Nanobody design against a Vibrio anguillarum LysR family regulator

The target was a LysR family transcriptional regulator from Vibrio anguillarum, possibly a single domain of it: MNLRSIDLNLLTILEKLLIHKHISQAAQVLNMSQPAVSRALMRLREQFGDPLLVKVKNEYRLTVKGERLYSELEISLNTIRHMLVDDEFDPQQYSGVFTIGAWDFEMMM

The starting nanobody, numbered sequentially along the chain: EVQLVESGGGLVQAGGSLRLSCAASGFTISNFFVTWYRQAPGKEREWVAAISTNDVKYYADSVKGRFTISRDNSKNTVYLQMNSLKPEDTAVYYCNVEGVDGSGYYVDYWGQGTQVTVSS

Structure prediction before any mutation:
């Protein structure tokens, strides 16, 4: 399997399926319909040649191959997210108090 | 209206064979991802074998080489051929169907299960 044959957008869907272990919850987080998430899972299964997720007690659990892929996927997606997003400015940390004393005291709290 | 019925379970000696059937009514089973699961008493339910809409077949490591999943579209039925049975294969076997129906809704159907008992 080569990188060109993989739909990389499907990997973010797989991540949410593994985190939430429910199609409905993954769909809600991804702002997708449940049928769309189900179809994405079917494509992931075909691309990797493995069920990846199977149901136990109304939750998905990883197959052995699914576990291996998820651990590698978590690292890879985090790297991509870092590439795509500069360090975010957090305006709450800079509450608009800019006198020297007040700034230092607020930052230490 | 929609129904999955497993059959073919029974008592068999170790080393023997059984063929399980998962017959669908009210929908076309070949349009869905079909998985056989099993659950032994006091154990968690576990997957055994699956077949995709494109006839791609999957097996858990514990059953590879012994079990074969197949589909007969003319009978709207998925089969699990179980050979070289072992006492640890003793369980209730369930058929599960998942996918998107003709109306565009996600569905997840289960049968009632069929008991397989393998004696030593």
């Amino acid at each position: 399997m080569n990188l060109r044959s993989i739909d990389l957008n499907l990997l973010t869907i797989l991540e949410k399926l593994l985190i939430h272990k429910h199609i409905s919850q993954a769909a809600q987080v991804l702002n997708m319909s449940q049928p769309a998430v189900s179809r994405a899972l079917m494509r992931l299964r075909e691309q990797f040649g493995d069920p990846l997720l199977v149901k136990v007690k109304n939750e998905y659990r990883l197959t052995v191959k699914g576990e291996r892929l998820y651990s590698e996927l978590e690292i890879s997606l985090n790297t991509i997210r870092h590439m795509l997003v500069d360090d975010e400015f957090d305006p709450q940390q800079y509450s608009g108090v800019f006198t020297i004393g007040a700034w230092d005291f607020e930052m230490m709290m | 209206e929609v129904q999955l019925v497993e059959s073919g379970g029974g008592l068999v000696q170790a080393g023997g064979s059984l063929r399980l059937s998962c017959a669908a009514s009210g929908f076309t089973i070949s349009n869905f991802f079909v998985t056989w699961y099993r659950q032994a008493p006091g154990k968690e339910r576990e997957w055994v074998a699956a077949i995709s809409t494109n006839d791609v077949k999957y097996y858990a490591d514990s059953v590879k080489g012994r079990f074969t999943i197949s589909r007969d579209n003319s009978k709207n039925t998925v089969y699990l051929q179980m050979n070289s049975l072992k006492p640890e294969d003793t369980a209730v076997y369930y058929c599960n169907v998942e996918g998107v129906d003709g109306s565009g809704y996600y569905v997840d159907y289960w049968g009632q299960g069929t008991q397989v008992t393998v004696s030593s």

All structures and binding effects were predicted by computer, and none was measured.

The first mutant changed Y106→H in the binder's CDR3, and its predicted grip on the target neither tightened nor loosened. Y106 had rested against target I23, Q34, P35 and S38. The smaller histidine kept I23 and S38 and made hydrogen bonds to target S38 and Y60, but gave up Q34 and P35. Binder Y37, E44 and Y58 also lost some packing, so gains and losses may have cancelled. The starting design was kept.

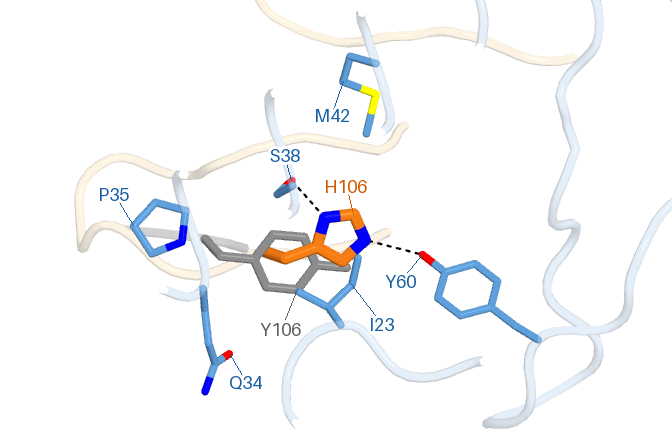
Y106→H among target I23, Q34, P35, S38, M42 and Y60, with the old side chain gray, the new one orange and target residues blue. Here and below, any dashes link polar atoms that lie close in one sampled model; the text follows the consensus of the predictions, so the two can differ.

Relative to the starting design, V56→I in CDR2 together with G104→E in CDR3 made the nanobody a better predicted binder. Binder V56 had made no consistent contact, whereas the longer isoleucine lay against target E46. Position 104 only grazed target P35 before and after, and binder Y106 lost its contact with target Q34. The new packing was a plausible source of the gain, but this mutant could not separate the two changes. Both were carried forward.

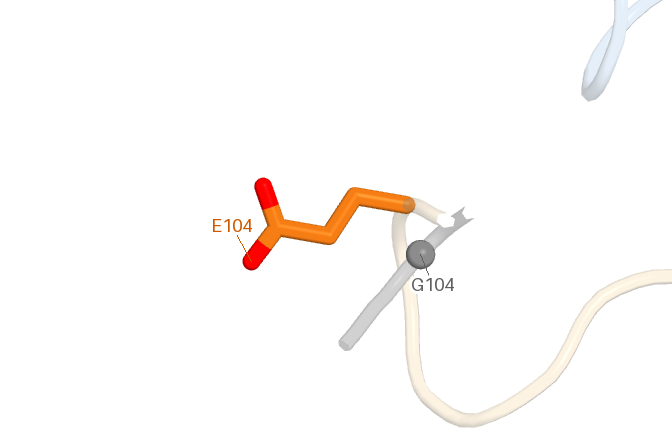
G104→E, with no target residue near enough to be drawn.

Y106→F was predicted to bind more loosely than the best design so far. In that design, the tyrosine packed against target I23 and S38 and formed a hydrogen bond with target Y60. Phenylalanine kept the packing but, having no hydroxyl, lost the bond. This suggested that the site wanted a polar group as well as a ring. The change was dropped.

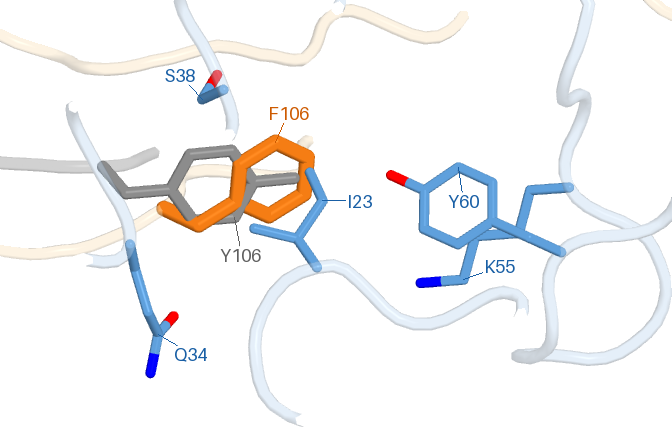
Y106→F with target I23, Q34, S38, K55 and Y60.

Y106→H, now added to the design carrying I56 and E104, was predicted to leave it a better binder. Histidine kept the tyrosine's contacts with target I23, S38 and Y60, and added a hydrogen bond to S38 and another from its backbone to Q34. Binder Y58 also gained a hydrogen bond to the backbone of target E46. A compact ring with polar nitrogens seemed to suit this site, and the packing losses seen elsewhere in the first mutant did not recur. The value of the change evidently depended on its background. H106 was carried forward.

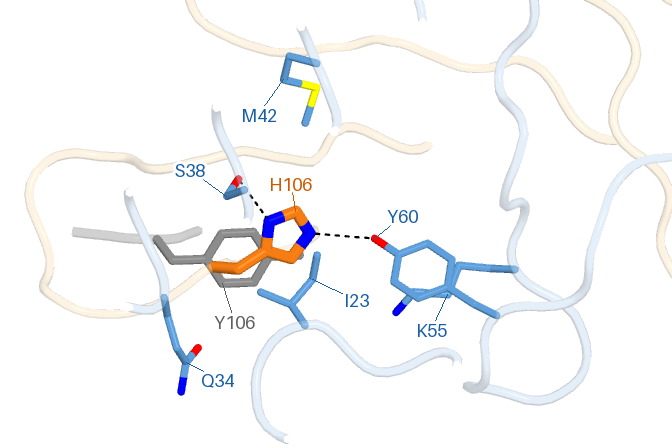
Y106→H in the I56/E104 background, with target I23, Q34, S38, M42, K55 and Y60.

With F33→L in CDR1 and E104→D in CDR3, the predicted association with the target deteriorated sharply. Binder F33 had lain against target M42 and R45, while E104 only brushed Q34 and P35. The mutant could not be placed reliably on the target, so there were no new contacts to read. Losing a flat ring beside methionine and arginine was a plausible cause, but the shorter acid may also have mattered. Neither change was kept.

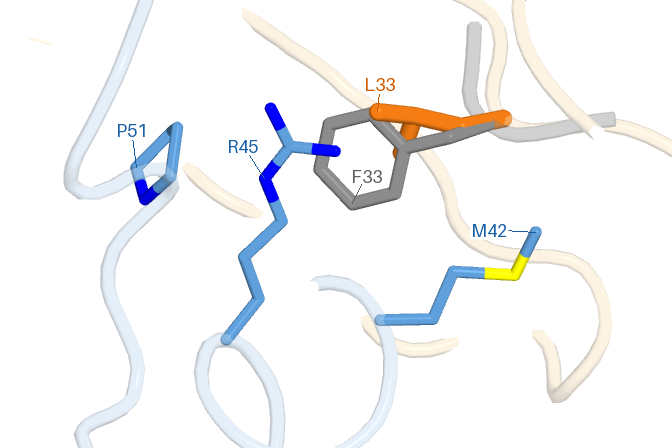
F33→L with target M42, R45 and P51.

The CDR3 mutant V100→D matched the best design so far in predicted affinity. Valine had packed against target P35, and aspartate held that contact while adding a salt bridge to target R39. The new charge pair brought no net benefit, perhaps because the cost of stripping water from both groups offset their attraction. V100 stayed.

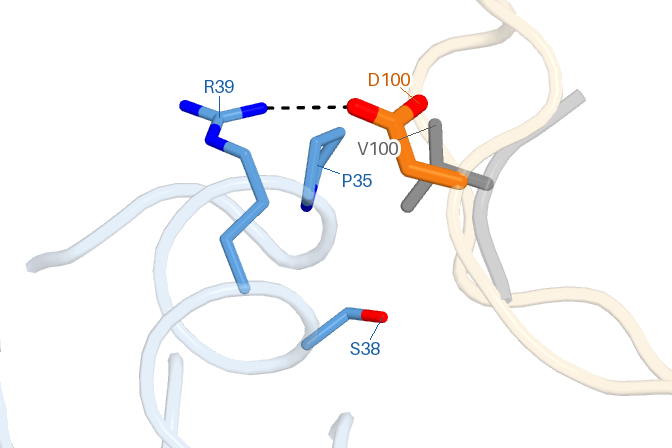
V100→D with target P35, S38 and R39.

The modelled grip loosened with E104→G, which restored the starting residue. Glutamate had only skimmed target Q34 and P35, and glycine skimmed P35 alone. The hydrogen bond from the backbone of binder H106 to target Q34 also disappeared. This reversal showed that E104 contributed in its own right, although its faint contacts did not explain how. It may have steadied the loop or complemented the target's nearby positive charge. E104 was retained.

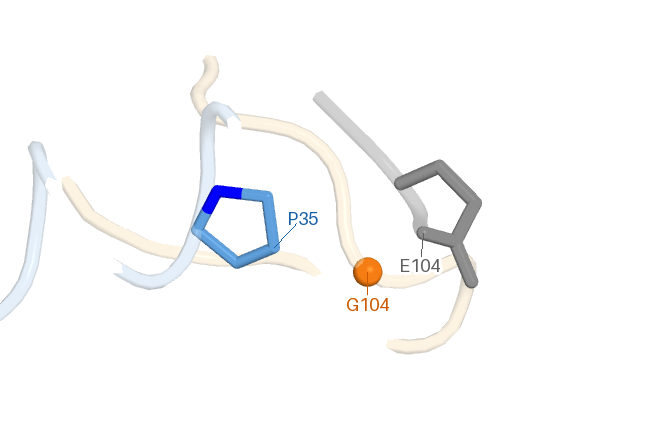
E104→G beside target P35.

Relative to the best design so far, Y58→W in CDR2 gave a poorer predicted binder. The tyrosine had packed along target R45, G49, D50 and P51, with hydrogen bonds to the backbone of R45 and E46. Tryptophan lay against R45, E46 and G49 and bonded to the G49 backbone instead, losing D50 and P51. Binder V100 picked up a contact with target R39. The larger ring probably fitted less well where the target's helix gave way to a loop, and it was not kept.

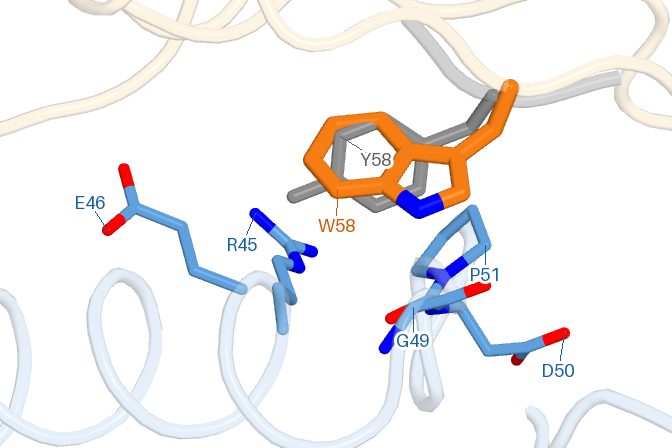
Y58→W with target R45, E46, G49, D50 and P51.

E98→W in CDR3 was expected to bind far more loosely than the best design so far. The glutamate had formed a salt bridge with target R45 and had both packed against and hydrogen-bonded to target Y60. With tryptophan, no dependable binding arrangement emerged. The change removed the charge and put a bulky ring into a polar site, and either could have been responsible. E98 stayed.

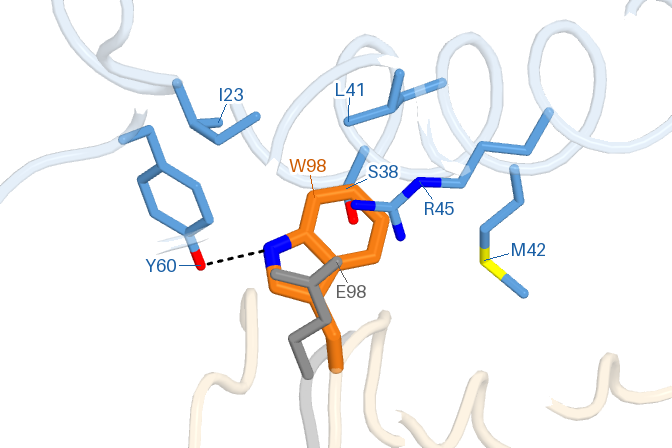
E98→W with target I23, S38, L41, M42, R45 and Y60.

E98→Q with D108→N, both in CDR3, was predicted to leave the nanobody a much poorer binder. The two acids had formed salt bridges, E98 with target R45 and D108 with target K55. Their amide replacements were nearly the same shape but neutral, and the position of the binder on the target became uncertain. That pointed to the importance of negative charge, without showing which acid mattered more. Both acids were retained.

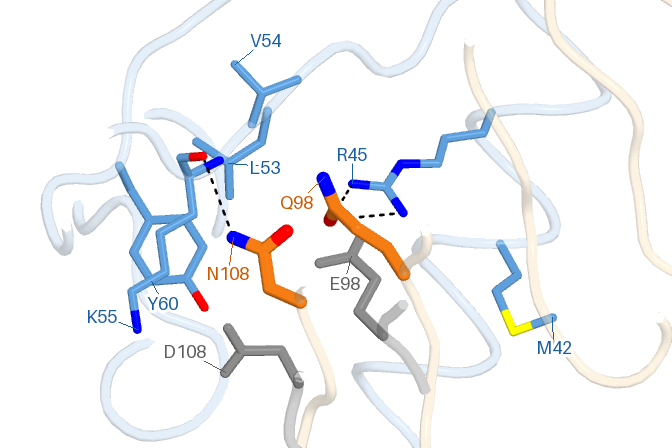
E98→Q and D108→N with target M42, R45, L53, V54, K55 and Y60.

With F33→R, the modelled association deteriorated severely. Phenylalanine had covered target M42 and R45, whereas the arginine mutant yielded no trustworthy complex. A flexible, positive side chain would be expected to repel R45 and to offer M42 a poorer hydrophobic surface. The change was discarded.

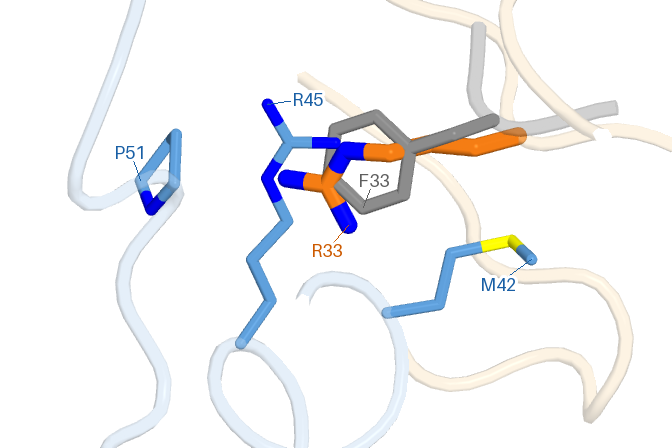
F33→R with target M42, R45 and P51.

The mutant combining I56→A and E98→N had greatly decreased predicted affinity. Binder I56 had packed against target E46, and E98 had engaged target R45 and Y60. Both replacements were shorter, asparagine also lacked the charge, and no convincing placement was found. The effects could not be separated, though the result agreed with the other mutants that lost the acid at 98. Neither change was adopted.

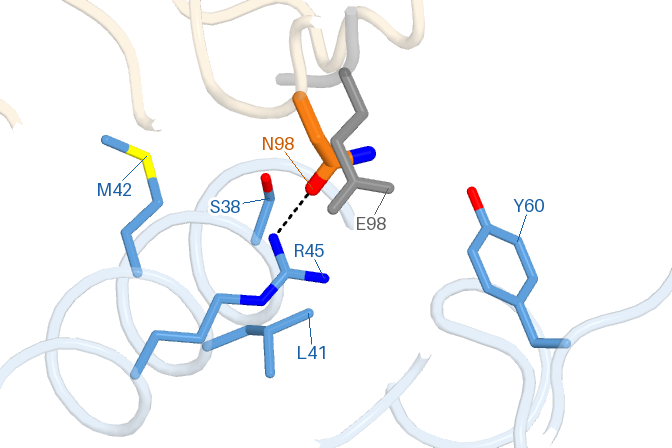
E98→N with target S38, L41, M42, R45 and Y60.

The computed grip of the CDR2 mutant N54→K was neither tighter nor looser. Asparagine had hydrogen-bonded to target E46, and lysine instead packed against it and formed a salt bridge. Meanwhile, binder Y58 lost its hydrogen bond to the E46 backbone. Swapping one polar interaction for another appeared to be an even trade, so N54 remained.

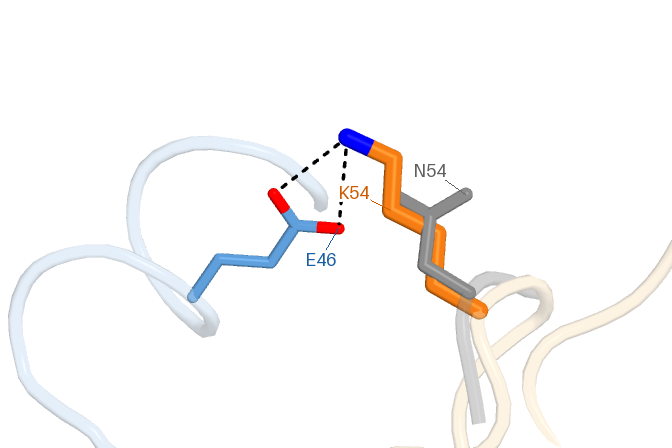
N54→K beside target E46.

Relative to the best design so far, A50→I in CDR2 made a far poorer predicted binder. Alanine had no regular contact with the target. Isoleucine reached target P51, and binder F33 and V100 gained contacts with target E46 and R39, respectively. However, binder Y37 lost its packing on target K55, I56 on E46, and Y58 on R45. Such scattered changes suggested that the extra bulk shifted the binder out of its fit. A50 was kept.

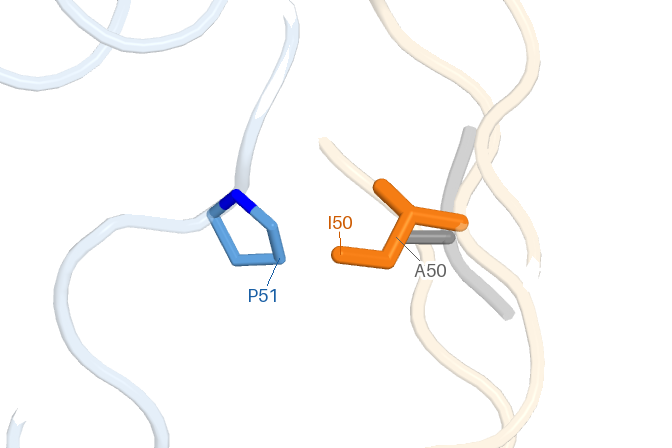
A50→I beside target P51.

F33→Y was predicted to bind more loosely than the best design so far. Tyrosine packed against target M42 and R45 as phenylalanine had, and its hydroxyl found no partner on the target. Binder Y58 lost both its packing on target R45 and its hydrogen bond to the E46 backbone. The ring seemed to preserve the binding arrangement, while the added hydroxyl may have disturbed the neighboring fit. F33 stayed.

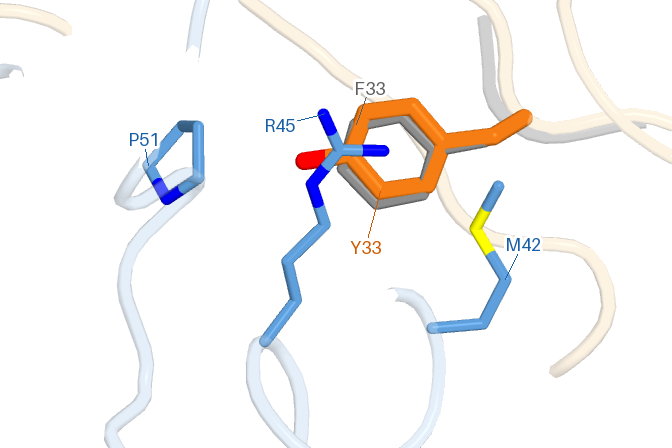
F33→Y with target M42, R45 and P51.

Against the best design so far, Y58→F was predicted to give a better binder. Phenylalanine gave up the tyrosine's hydrogen bonds to the backbone of target R45 and E46 and its contact with P51. It kept the packing on R45, G49 and D50 and extended it to E46. Binder S52 also began to pack against and hydrogen-bond to target E46. Those backbone bonds were therefore dispensable, and a ring smaller than tyrosine or tryptophan may have let CDR2 settle closer. F58 was carried forward.

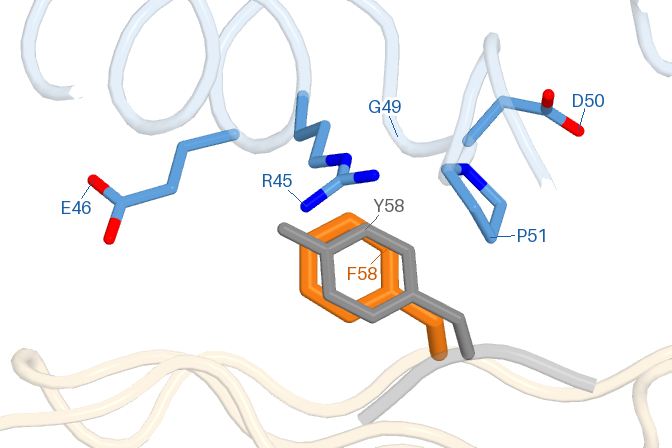
Y58→F with target R45, E46, G49, D50 and P51.

With S52→R and F58→W together in CDR2, the predicted association became much weaker. Serine had bonded to target E46, and phenylalanine had lain along target R45, E46, G49 and D50. With both enlarged, the binder had no reliable position on the target. Crowding around E46 was a likely reason, though the pair did not reveal the share of each change. Both were dropped.

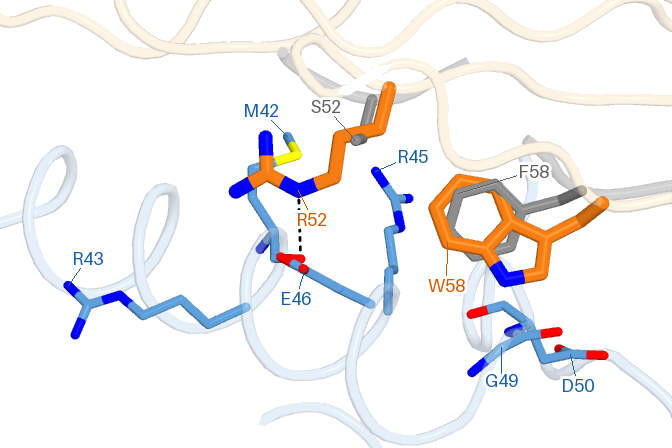
S52→R and F58→W with target M42, R43, R45, E46, G49 and D50.

Y105→G in CDR3 left the predicted affinity level with that of the best design so far. The tyrosine had packed against target Q34, while glycine only grazed P35, and the backbone of binder H106 lost its hydrogen bond to Q34. Contacts with Q34 thus appeared to count for little, which also made the loss of that bond an unlikely full explanation for E104→G. Y105 was left in place.

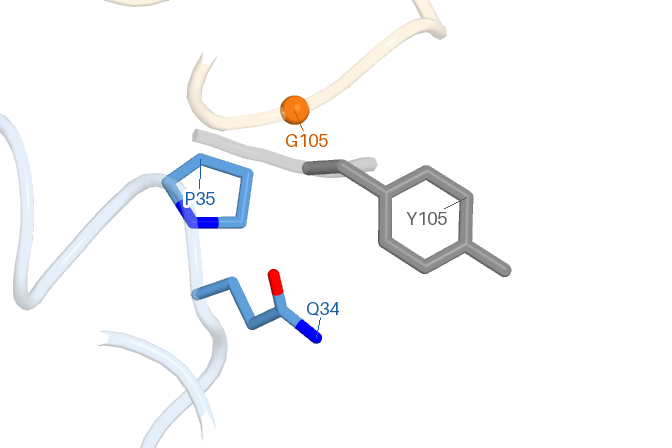
Y105→G with target Q34 and P35.

With S52→R alone, the modelled grip loosened greatly. In place of serine's hydrogen bond, arginine formed a salt bridge with target E46, still packed against it, and bonded to the backbone of target M42. Binder V100 and E104 gained packing and a salt bridge, respectively, with target R39. On the other hand, binder N54 lost its packing on E46 and H106 lost its backbone bond to Q34. The contacts did not account for so large a drop, but the long side chain may have strained a space suited to serine. S52 was retained.

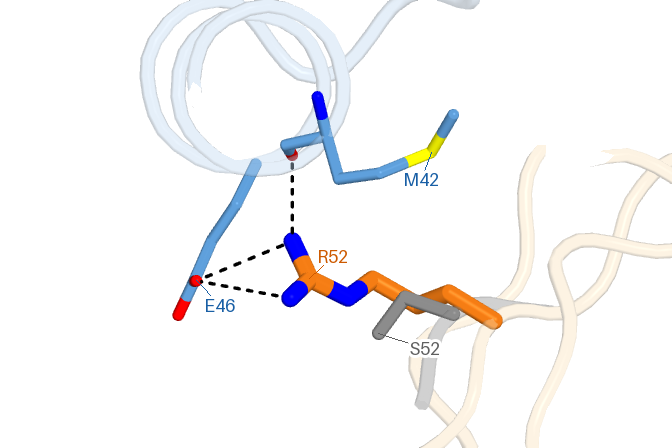
S52→R with target M42 and E46.

The best design overall carried V56→I, Y58→F, G104→E and Y106→H. It had a confidently modelled interface and was predicted to bind far better than the starting nanobody.

Its sequence: EVQLVESGGGLVQAGGSLRLSCAASGFTISNFFVTWYRQAPGKEREWVAAISTNDIKFYADSVKGRFTISRDNSKNTVYLQMNSLKPEDTAVYYCNVEGVDGSEYHVDYWGQGTQVTVSS

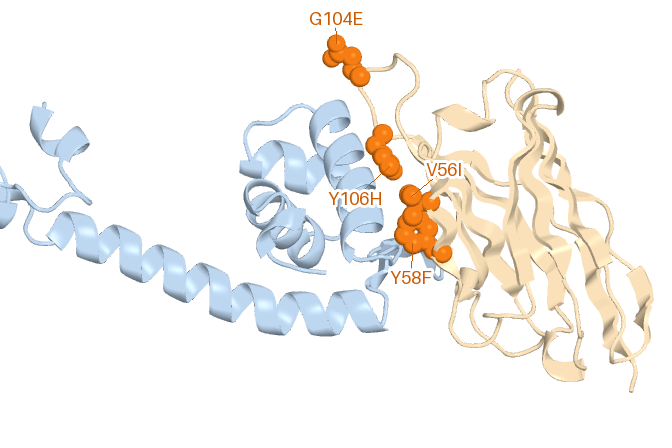
The final complex, with the target pale blue, the binder pale orange and side chains that differ from the start shown as orange spheres.

For this target, the predictions favored a close fit along the helical surface bearing M42, R45 and E46. Binder position 33 did best as phenylalanine against target M42 and R45. Position 98 called for glutamate, paired with target R45 and Y60, and every mutant that replaced it fared far worse. Around target E46, the preferred CDR2 had small residues at 50 and 52, a polar partner at 54 and phenylalanine at 58. It also had isoleucine at 56, though that change was never tested alone. In CDR3, histidine at 106 suited target I23, S38 and Y60 once I56 and E104 were present, and glutamate at 104 beat glycine despite making little contact.

Binder framework residues Y37, E44, W47 and W110 lay against target P51 and the V54–V56 strand, and D108 paired with target K55. None was changed individually, so their separate importance remained unknown. Binder positions 54, 100 and 105 each tolerated the one replacement tried. The predictions argued against extra bulk at 50, 52 or 58, a hydroxyl or positive charge at 33, a purely nonpolar ring at 106, and removing the charge at 98. They also gave no reason to add salt bridges for their own sake, since those introduced at 52, 54 and 100 never improved predicted binding.